Designing an antibody Fv against plant cytochrome b-c1 complex subunit 7

The target was cytochrome b-c1 complex subunit 7 from green plants: MSSFLQSLLDPKKSWLASLHMKALTTRLRKYGLRYDDLYDPYYDLDIKEALNRLPREIVDARNQRLKRAMDLSMKHEYLPEDLQKMQTPFRSYLQDMLALVKKERAEREALGALPLYQRTIP

The starting binder was an antibody Fv: VH: QVQLVQSGAEVKKPGASVKVSCKASGYEFDLNGIHWVRQAPGQGLEWMGYINLILDIIKYAQNFQDRVTMTRDTSISTAYMELSRLRSDDTAVYYCARDPGLFPTRGILEYWGQGTTVTVSS VL: DIVMSQSPSSLSASVGDRVTITCKSSQSLLNSFIKINNLAWYQQKPGKSPKLLIYWASSLQSGVPDRFSGSGSGTDFTLTISSLQPEDFATYYCQQNRRLPTFGQGTKLEIK

Here is the predicted structure of the unmutated complex.
Amino acid sequence: MSSFLQSLLDPKKSWLASLHMKALTTRLRKYGLRYDDLYDPYYDLDIKEALNRLPREIVDARNQRLKRAMDLSMKHEYLPEDLQKMQTPFRSYLQDMLALVKKERAEREALGALPLYQRTIP
Amino acid sequence: QVQLVQSGAEVKKPGASVKVSCKASGYEFDLNGIHWVRQAPGQGLEWMGYINLILDIIKYAQNFQDRVTMTRDTSISTAYMELSRLRSDDTAVYYCARDPGLFPTRGILEYWGQGTTVTVSS
Amino acid sequence: DIVMSQSPSSLSASVGDRVTITCKSSQSLLNSFIKINNLAWYQQKPGKSPKLLIYWASSLQSGVPDRFSGSGSGTDFTLTISSLQPEDFATYYCQQNRRLPTFGQGTKLEIK
């Protein structure tokens, strides 16, 4: 009785934002996805870099969740309800690495993009 | 069942703007992406842009970047595409199309609107 | 931008024929994280919206007859119709979704 009630008292938590978050949480559970799985490395080089730095086990688990979700989505099916309840859609794995990658890029840009240390994008 | 119903045909003069609407039903509008694709008479399909409502991402094809605006009104489940500074070669059928909005299926255009004919002539 | 090239531009065939349409991309469409090829095939009849046939290069969309099949990987892809039916005369497009989507120029399939 608890952090949920404190969330409702937060002036940034409108009833529309709460309904959207609930709908998103439900949809993520239905497909067995985490919010961090939705970031696209092909649209954002910082995401690509962050995924390249993460441990293989975390990236493999992300890839398996994505493959399962892709299959379910195109077949218009969902996970069984028992499995939906076991999901942890907001257990983050990407945000700390992404923040580090962005901080490093900002430091390079503050130094006037000196060519001595550049990452080549393949 | 999923439906995308577009606004009616438009006749415009060069230099004007056109705004085409796409009303969605039969699915969770806020949790899917909407693409816009056009087809000039006798020509192939040309992708114009995409709006992802989950991540609040909008992307435009390079050749439309300066003239196209894609928006939405979630209260009426409607997406909009506005093309400004119209030229005669903007005469085309404009389609909206849905992807699931989830990362692994982004850009797979499963359902299409009926198309909106825009004619640009002096 | 990833350029998509289809061949042939047009094709004449008879009912019952086996038809093959090819599509080549300027870059690999293999998603190295998910291990899928980001290619779709669409059918469009005159005056109608496009219809999704194949996604991920080889996965058949629900409601599409099994005479349609897709194959290929990387940069080279093929749509095959094993026994052409009268309703299959249309224009066919490949489309990549590895990056911002782009379409092939189309292949018009006509009755002979």

The site combined a helical stretch from target H20 to Y31, a tyrosine-rich segment from Y35 to D44, and a helical face carrying L66, K67, M70 and M74. Numbering is sequential along each chain, not by an antibody scheme. All structures and outcomes were computed, and none was tested by experiment. Each trial began from the best design so far, called the reference.

The first trial made heavy-chain T105I and light-chain Q61I. The threonine had grazed target M70 and S73, and the glutamine M74. The pair was predicted to leave binding about unchanged and was not kept. Heavy-chain I105 rested on target M70, but light-chain I34 lost target K67, perhaps cancelling the gain.

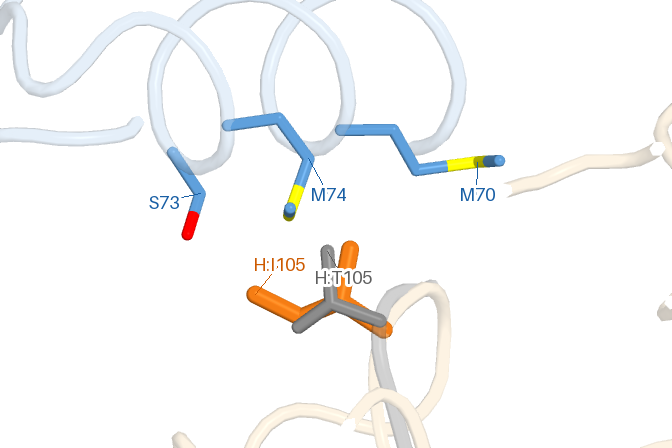
Heavy-chain T105I near target M70, S73 and M74, with the old side chain gray, the new one orange and target residues blue. Only one of the repeated predictions is pictured each time, with dashes for its possible hydrogen bonds; a bond that most other predictions lack is treated as absent in the text.

The second trial made heavy-chain L31K and E110F. The leucine had lain against target A23, L24 and R27, with a backbone hydrogen bond to R27, and the glutamate had hydrogen-bonded to H76. Predicted affinity fell far below the reference. No reliable pose emerged, so contacts could not explain the loss, although putting a charge on a largely nonpolar patch may have contributed.

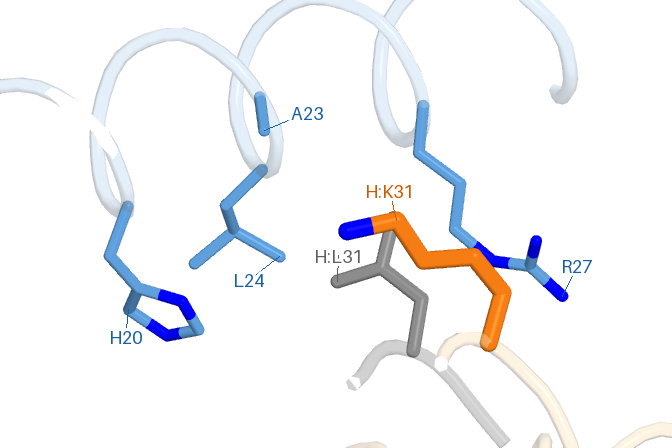
Heavy-chain L31K beside target H20, A23, L24 and R27.

The third trial made light-chain F33L and I34N. The phenylalanine had touched target Y42 and N63, and the isoleucine L66, K67 and M70. So edited, the binder was expected to bind less strongly. Both new residues only skimmed the target. Polar asparagine was probably a poor partner for its leucine and methionine.

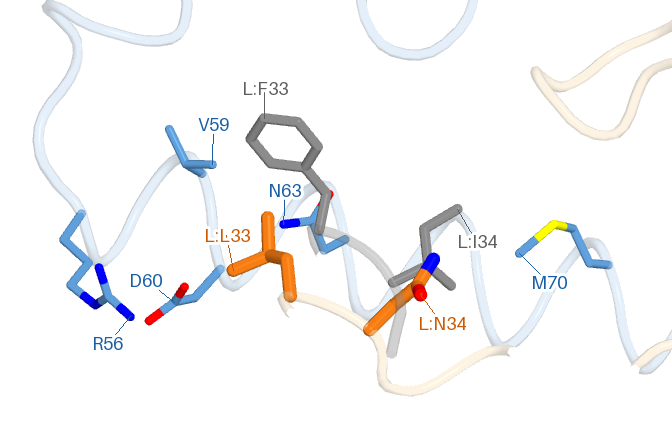
Light-chain F33L and I34N near target V59, N63 and M70, with the old binder laid onto the new pose.

The fourth trial combined heavy-chain D30T with light-chain I34F and N97Y. The aspartate had touched target H20, the isoleucine L66, K67 and M70, and the asparagine nothing consistently. With these replacements, modelled binding strengthened, and this design became the reference. The threonine kept target H20, the new phenylalanine covered L66 and M70, and the tyrosine found no steady partner. Light-chain F33 also gained target K67. A broad ring plausibly suited this hydrophobic face, though no replacement could be credited alone.

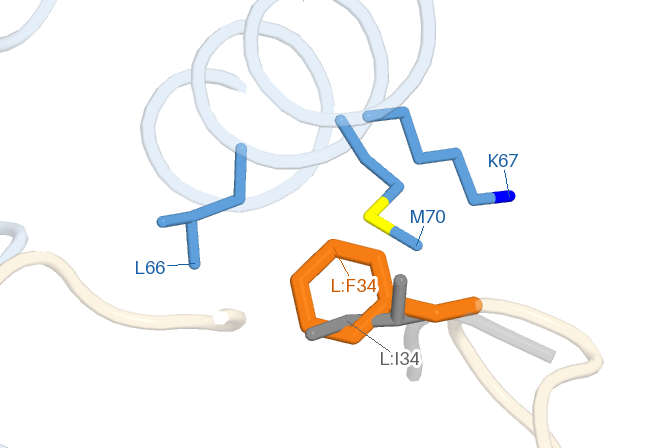
Light-chain I34F near target L66, K67 and M70, with the old binder laid onto the new pose.

The fifth trial made heavy-chain I54L and light-chain F33L. The isoleucine had met target L24, Y35 and L38, and the phenylalanine N63 and K67. The pair was predicted to weaken binding. Heavy-chain L54 kept a backbone hydrogen bond to target Y35 but stopped packing against it, while light-chain L33 kept both partners. Isoleucine, which branches closer to the backbone, may have fitted better beside the tyrosine.

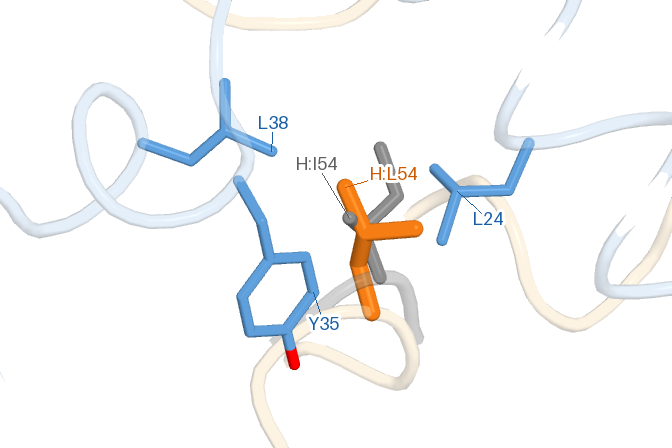
Heavy-chain I54L beside target L24, Y35 and L38.

The sixth trial combined heavy-chain L31F with light-chain F33Y and R98W. The leucine had touched target A23, L24 and R27, the phenylalanine N63 and K67, and the arginine Y42. Computed affinity diminished versus the reference. The pose shifted, and heavy-chain F31 lost target A23 and the backbone bond to R27. The new tyrosine lost target K67, and the tryptophan made no lasting contact. The added bulk may have unseated the binder.

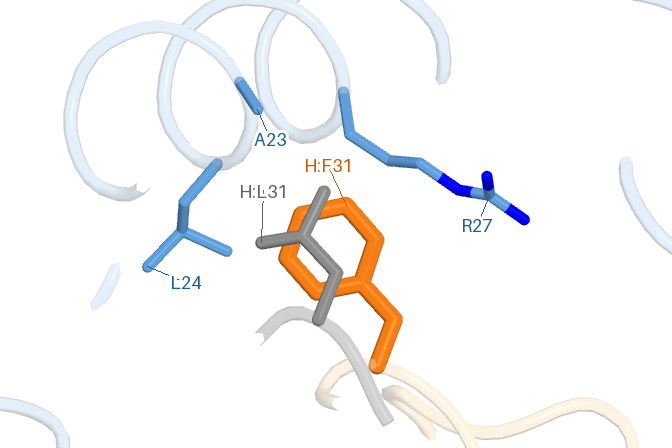
Heavy-chain L31F beside target A23, L24 and R27.

The seventh trial combined heavy-chain I54F with light-chain F33W and R99V. The isoleucine had met target L24, Y35 and L38, the phenylalanine N63 and K67, and the arginine Y42 and P122. This binder was expected to bind far less strongly. In a shifted pose, heavy-chain F54 and L55 both lost target Y35. The tryptophan lay on target V59 and N63, and the valine had no steady partner. The larger rings probably did not fit the earlier arrangement.

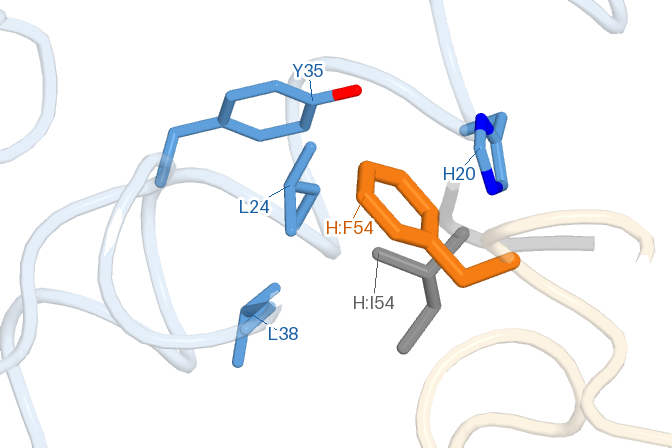
Heavy-chain I54F beside target H20, L24, Y35 and L38.

The eighth trial made heavy-chain N32D and light-chain F34I. The asparagine had brushed target R27, and the phenylalanine had covered L66 and M70. With both applied, modelled binding weakened. The aspartate formed a salt bridge with target R27 and the isoleucine touched L66, K67 and M70, but the pose moved and heavy-chain I54 lost packing against target Y35 and L38. The new charge pair apparently could not offset the missing ring and altered fit.

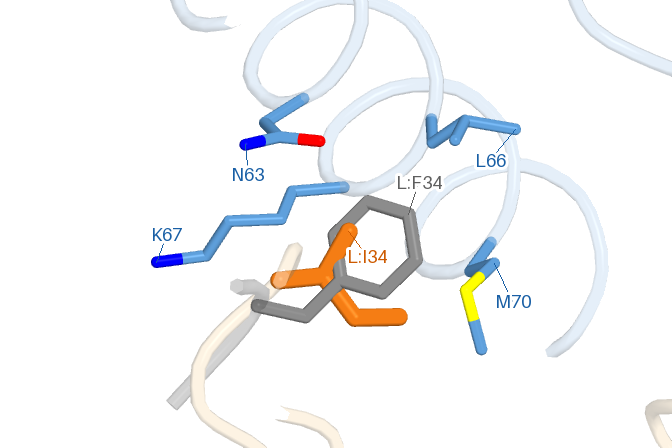
Light-chain F34I near target N63, L66, K67 and M70, with the old binder laid onto the new pose.

The ninth trial made heavy-chain F103I and light-chain F33H. The former ring had touched target L38, D40 and L66, and the latter N63 and K67. The pair was predicted to weaken binding. The isoleucine held no steady contact, and the histidine only grazed target N63 and K67. Lost packing at either position could have been responsible.

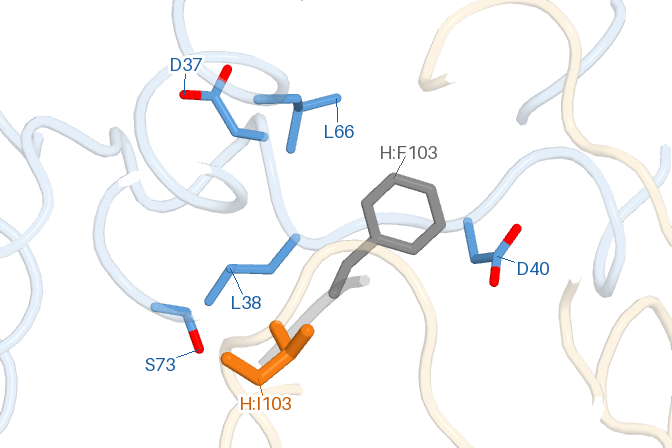
Heavy-chain F103I near target L38, D40, L66 and S73.

The tenth trial made heavy-chain L55W and light-chain W56F. The leucine had rested on target Y35, L38 and Y39, and the tryptophan on M70 and M74. Predicted affinity dropped below the reference. Heavy-chain W55 kept its partners and added a hydrogen bond to the backbone of target L38, but the pose shifted, and heavy-chain I54 and I57 lost target Y35 and Y39 respectively. Light-chain F56 no longer reached target M74. Crowding at one position and shorter reach at the other were plausible causes.

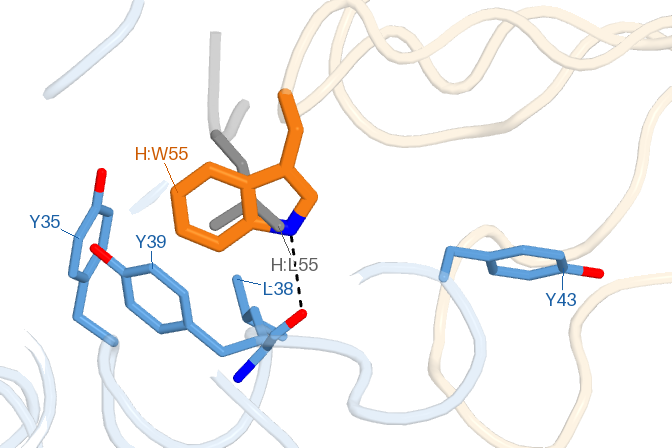
Heavy-chain L55W beside target Y35, L38, Y39 and Y43.

The eleventh trial made heavy-chain L31D, N32Y and L102I. The first leucine had touched target A23, L24 and R27, the asparagine had brushed R27, and the second leucine had met R27, Y31 and L38. The edited binder was expected to bind less strongly. The aspartate hydrogen-bonded to target H20 and kept the backbone bond to R27 but lost the packing. The tyrosine leaned on target R27, and the isoleucine lost Y31. The new contacts seemingly did not repay the lost nonpolar ones.

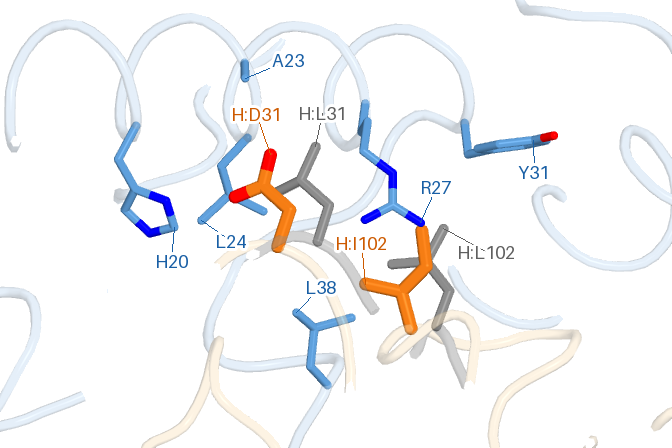
Heavy-chain L31D and L102I near target H20, A23, L24, R27, Y31 and L38.

The twelfth trial made heavy-chain P100M and light-chain F33L. The proline had formed a backbone hydrogen bond to target R27, and the phenylalanine had touched N63 and K67. With both applied, modelled binding strengthened, giving a new reference. The methionine made no steady contact, while the leucine added target L66, and heavy-chain D56 and L102 gained target S3 and L33 respectively. Since F33L had also appeared in two weaker designs, the result probably depended on its companions, perhaps through proline's removal freeing the heavy-chain loop.

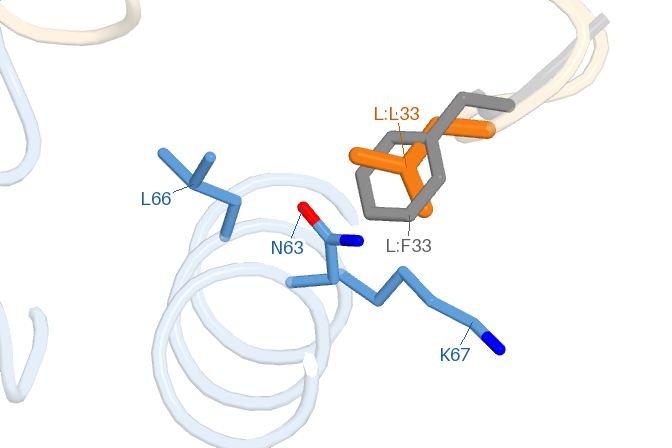
Light-chain F33L beside target N63, L66 and K67.

The thirteenth trial made heavy-chain T30D, L102G and T105V. The first threonine had touched target H20, the leucine R27, Y31 and L33, and the second threonine nothing steadily. The set was predicted to weaken binding. The valine reached target M70, but the aspartate and glycine lost contact. Glycine removed a hydrophobic side chain and may also have made the loop too flexible.

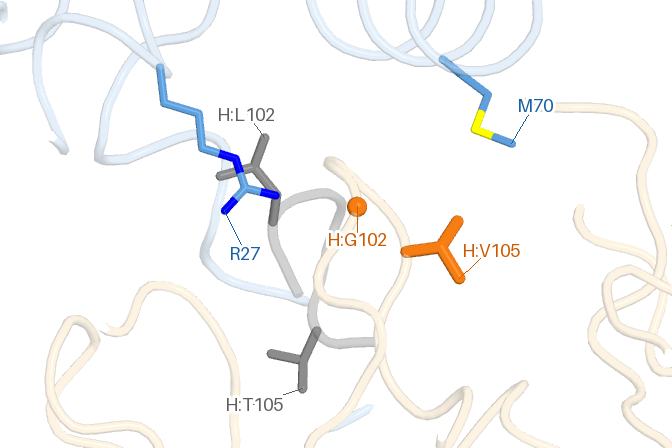
Heavy-chain L102G and T105V near target R27 and M70, with the old binder laid onto the new pose.

The fourteenth trial made heavy-chain E110D and light-chain R98Y. The glutamate had no steady partner in the reference, while the arginine had packed against and hydrogen-bonded to target Y42. Predicted affinity improved, and both replacements were kept. The aspartate also lacked a steady partner, and the tyrosine lay against target Y42 without the hydrogen bond. Heavy-chain R106 gained a salt bridge to target D40, and heavy-chain F103 and T105 gained target L38 and M70. Ring-to-ring packing, a resettled heavy-chain loop or both may have helped.

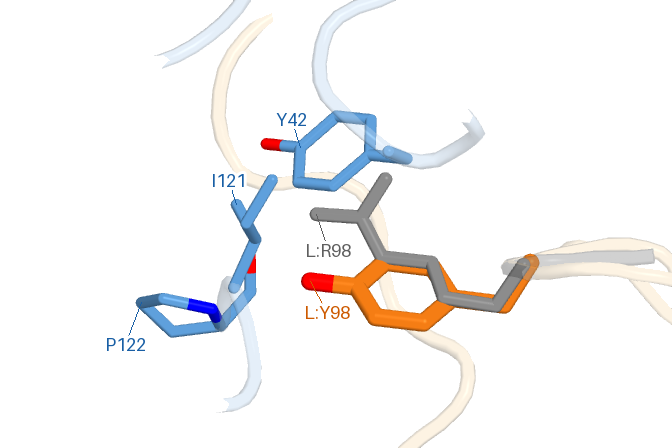
Light-chain R98Y beside target Y42, I121 and P122.

This design was the best overall and was predicted to bind far better than the start. It carried heavy-chain D30T, P100M and E110D, and light-chain F33L, I34F, N97Y and R98Y.

Its sequence was: VH: QVQLVQSGAEVKKPGASVKVSCKASGYEFTLNGIHWVRQAPGQGLEWMGYINLILDIIKYAQNFQDRVTMTRDTSISTAYMELSRLRSDDTAVYYCARDMGLFPTRGILDYWGQGTTVTVSS VL: DIVMSQSPSSLSASVGDRVTITCKSSQSLLNSLFKINNLAWYQQKPGKSPKLLIYWASSLQSGVPDRFSGSGSGTDFTLTISSLQPEDFATYYCQQYYRLPTFGQGTKLEIK

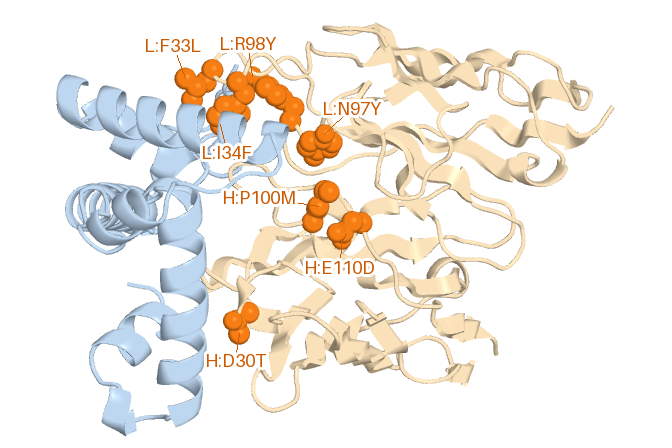
The final complex, with the target pale blue, the binder pale orange and side chains that differ from the start as orange spheres.

The predictions favored nonpolar side chains of well-matched size. These included leucine at heavy-chain 31 against target A23, L24 and R27, and isoleucine and leucine at heavy-chain 54 and 55 against target Y35 and L38. They also favored keeping heavy-chain L102 and F103, although their partners varied: in the final model the leucine met target S73, and the ring met R27, Y31, L33 and L38. Light-chain L33, F34 and W56 covered the target helix from N63 to M74, and light-chain Y98 offered a ring to target Y42. Positive charge suited the acidic loop, where heavy-chain R106 and K59 paired with target D40 and D44.

The predictions disfavored designs with charge or a ring at heavy-chain 31, large rings at heavy-chain 54 or 55, a trimmed side chain at heavy-chain 102 or 103, or a smaller residue at light-chain 34. Every trial changed several residues together, so each of these preferences remained an inference.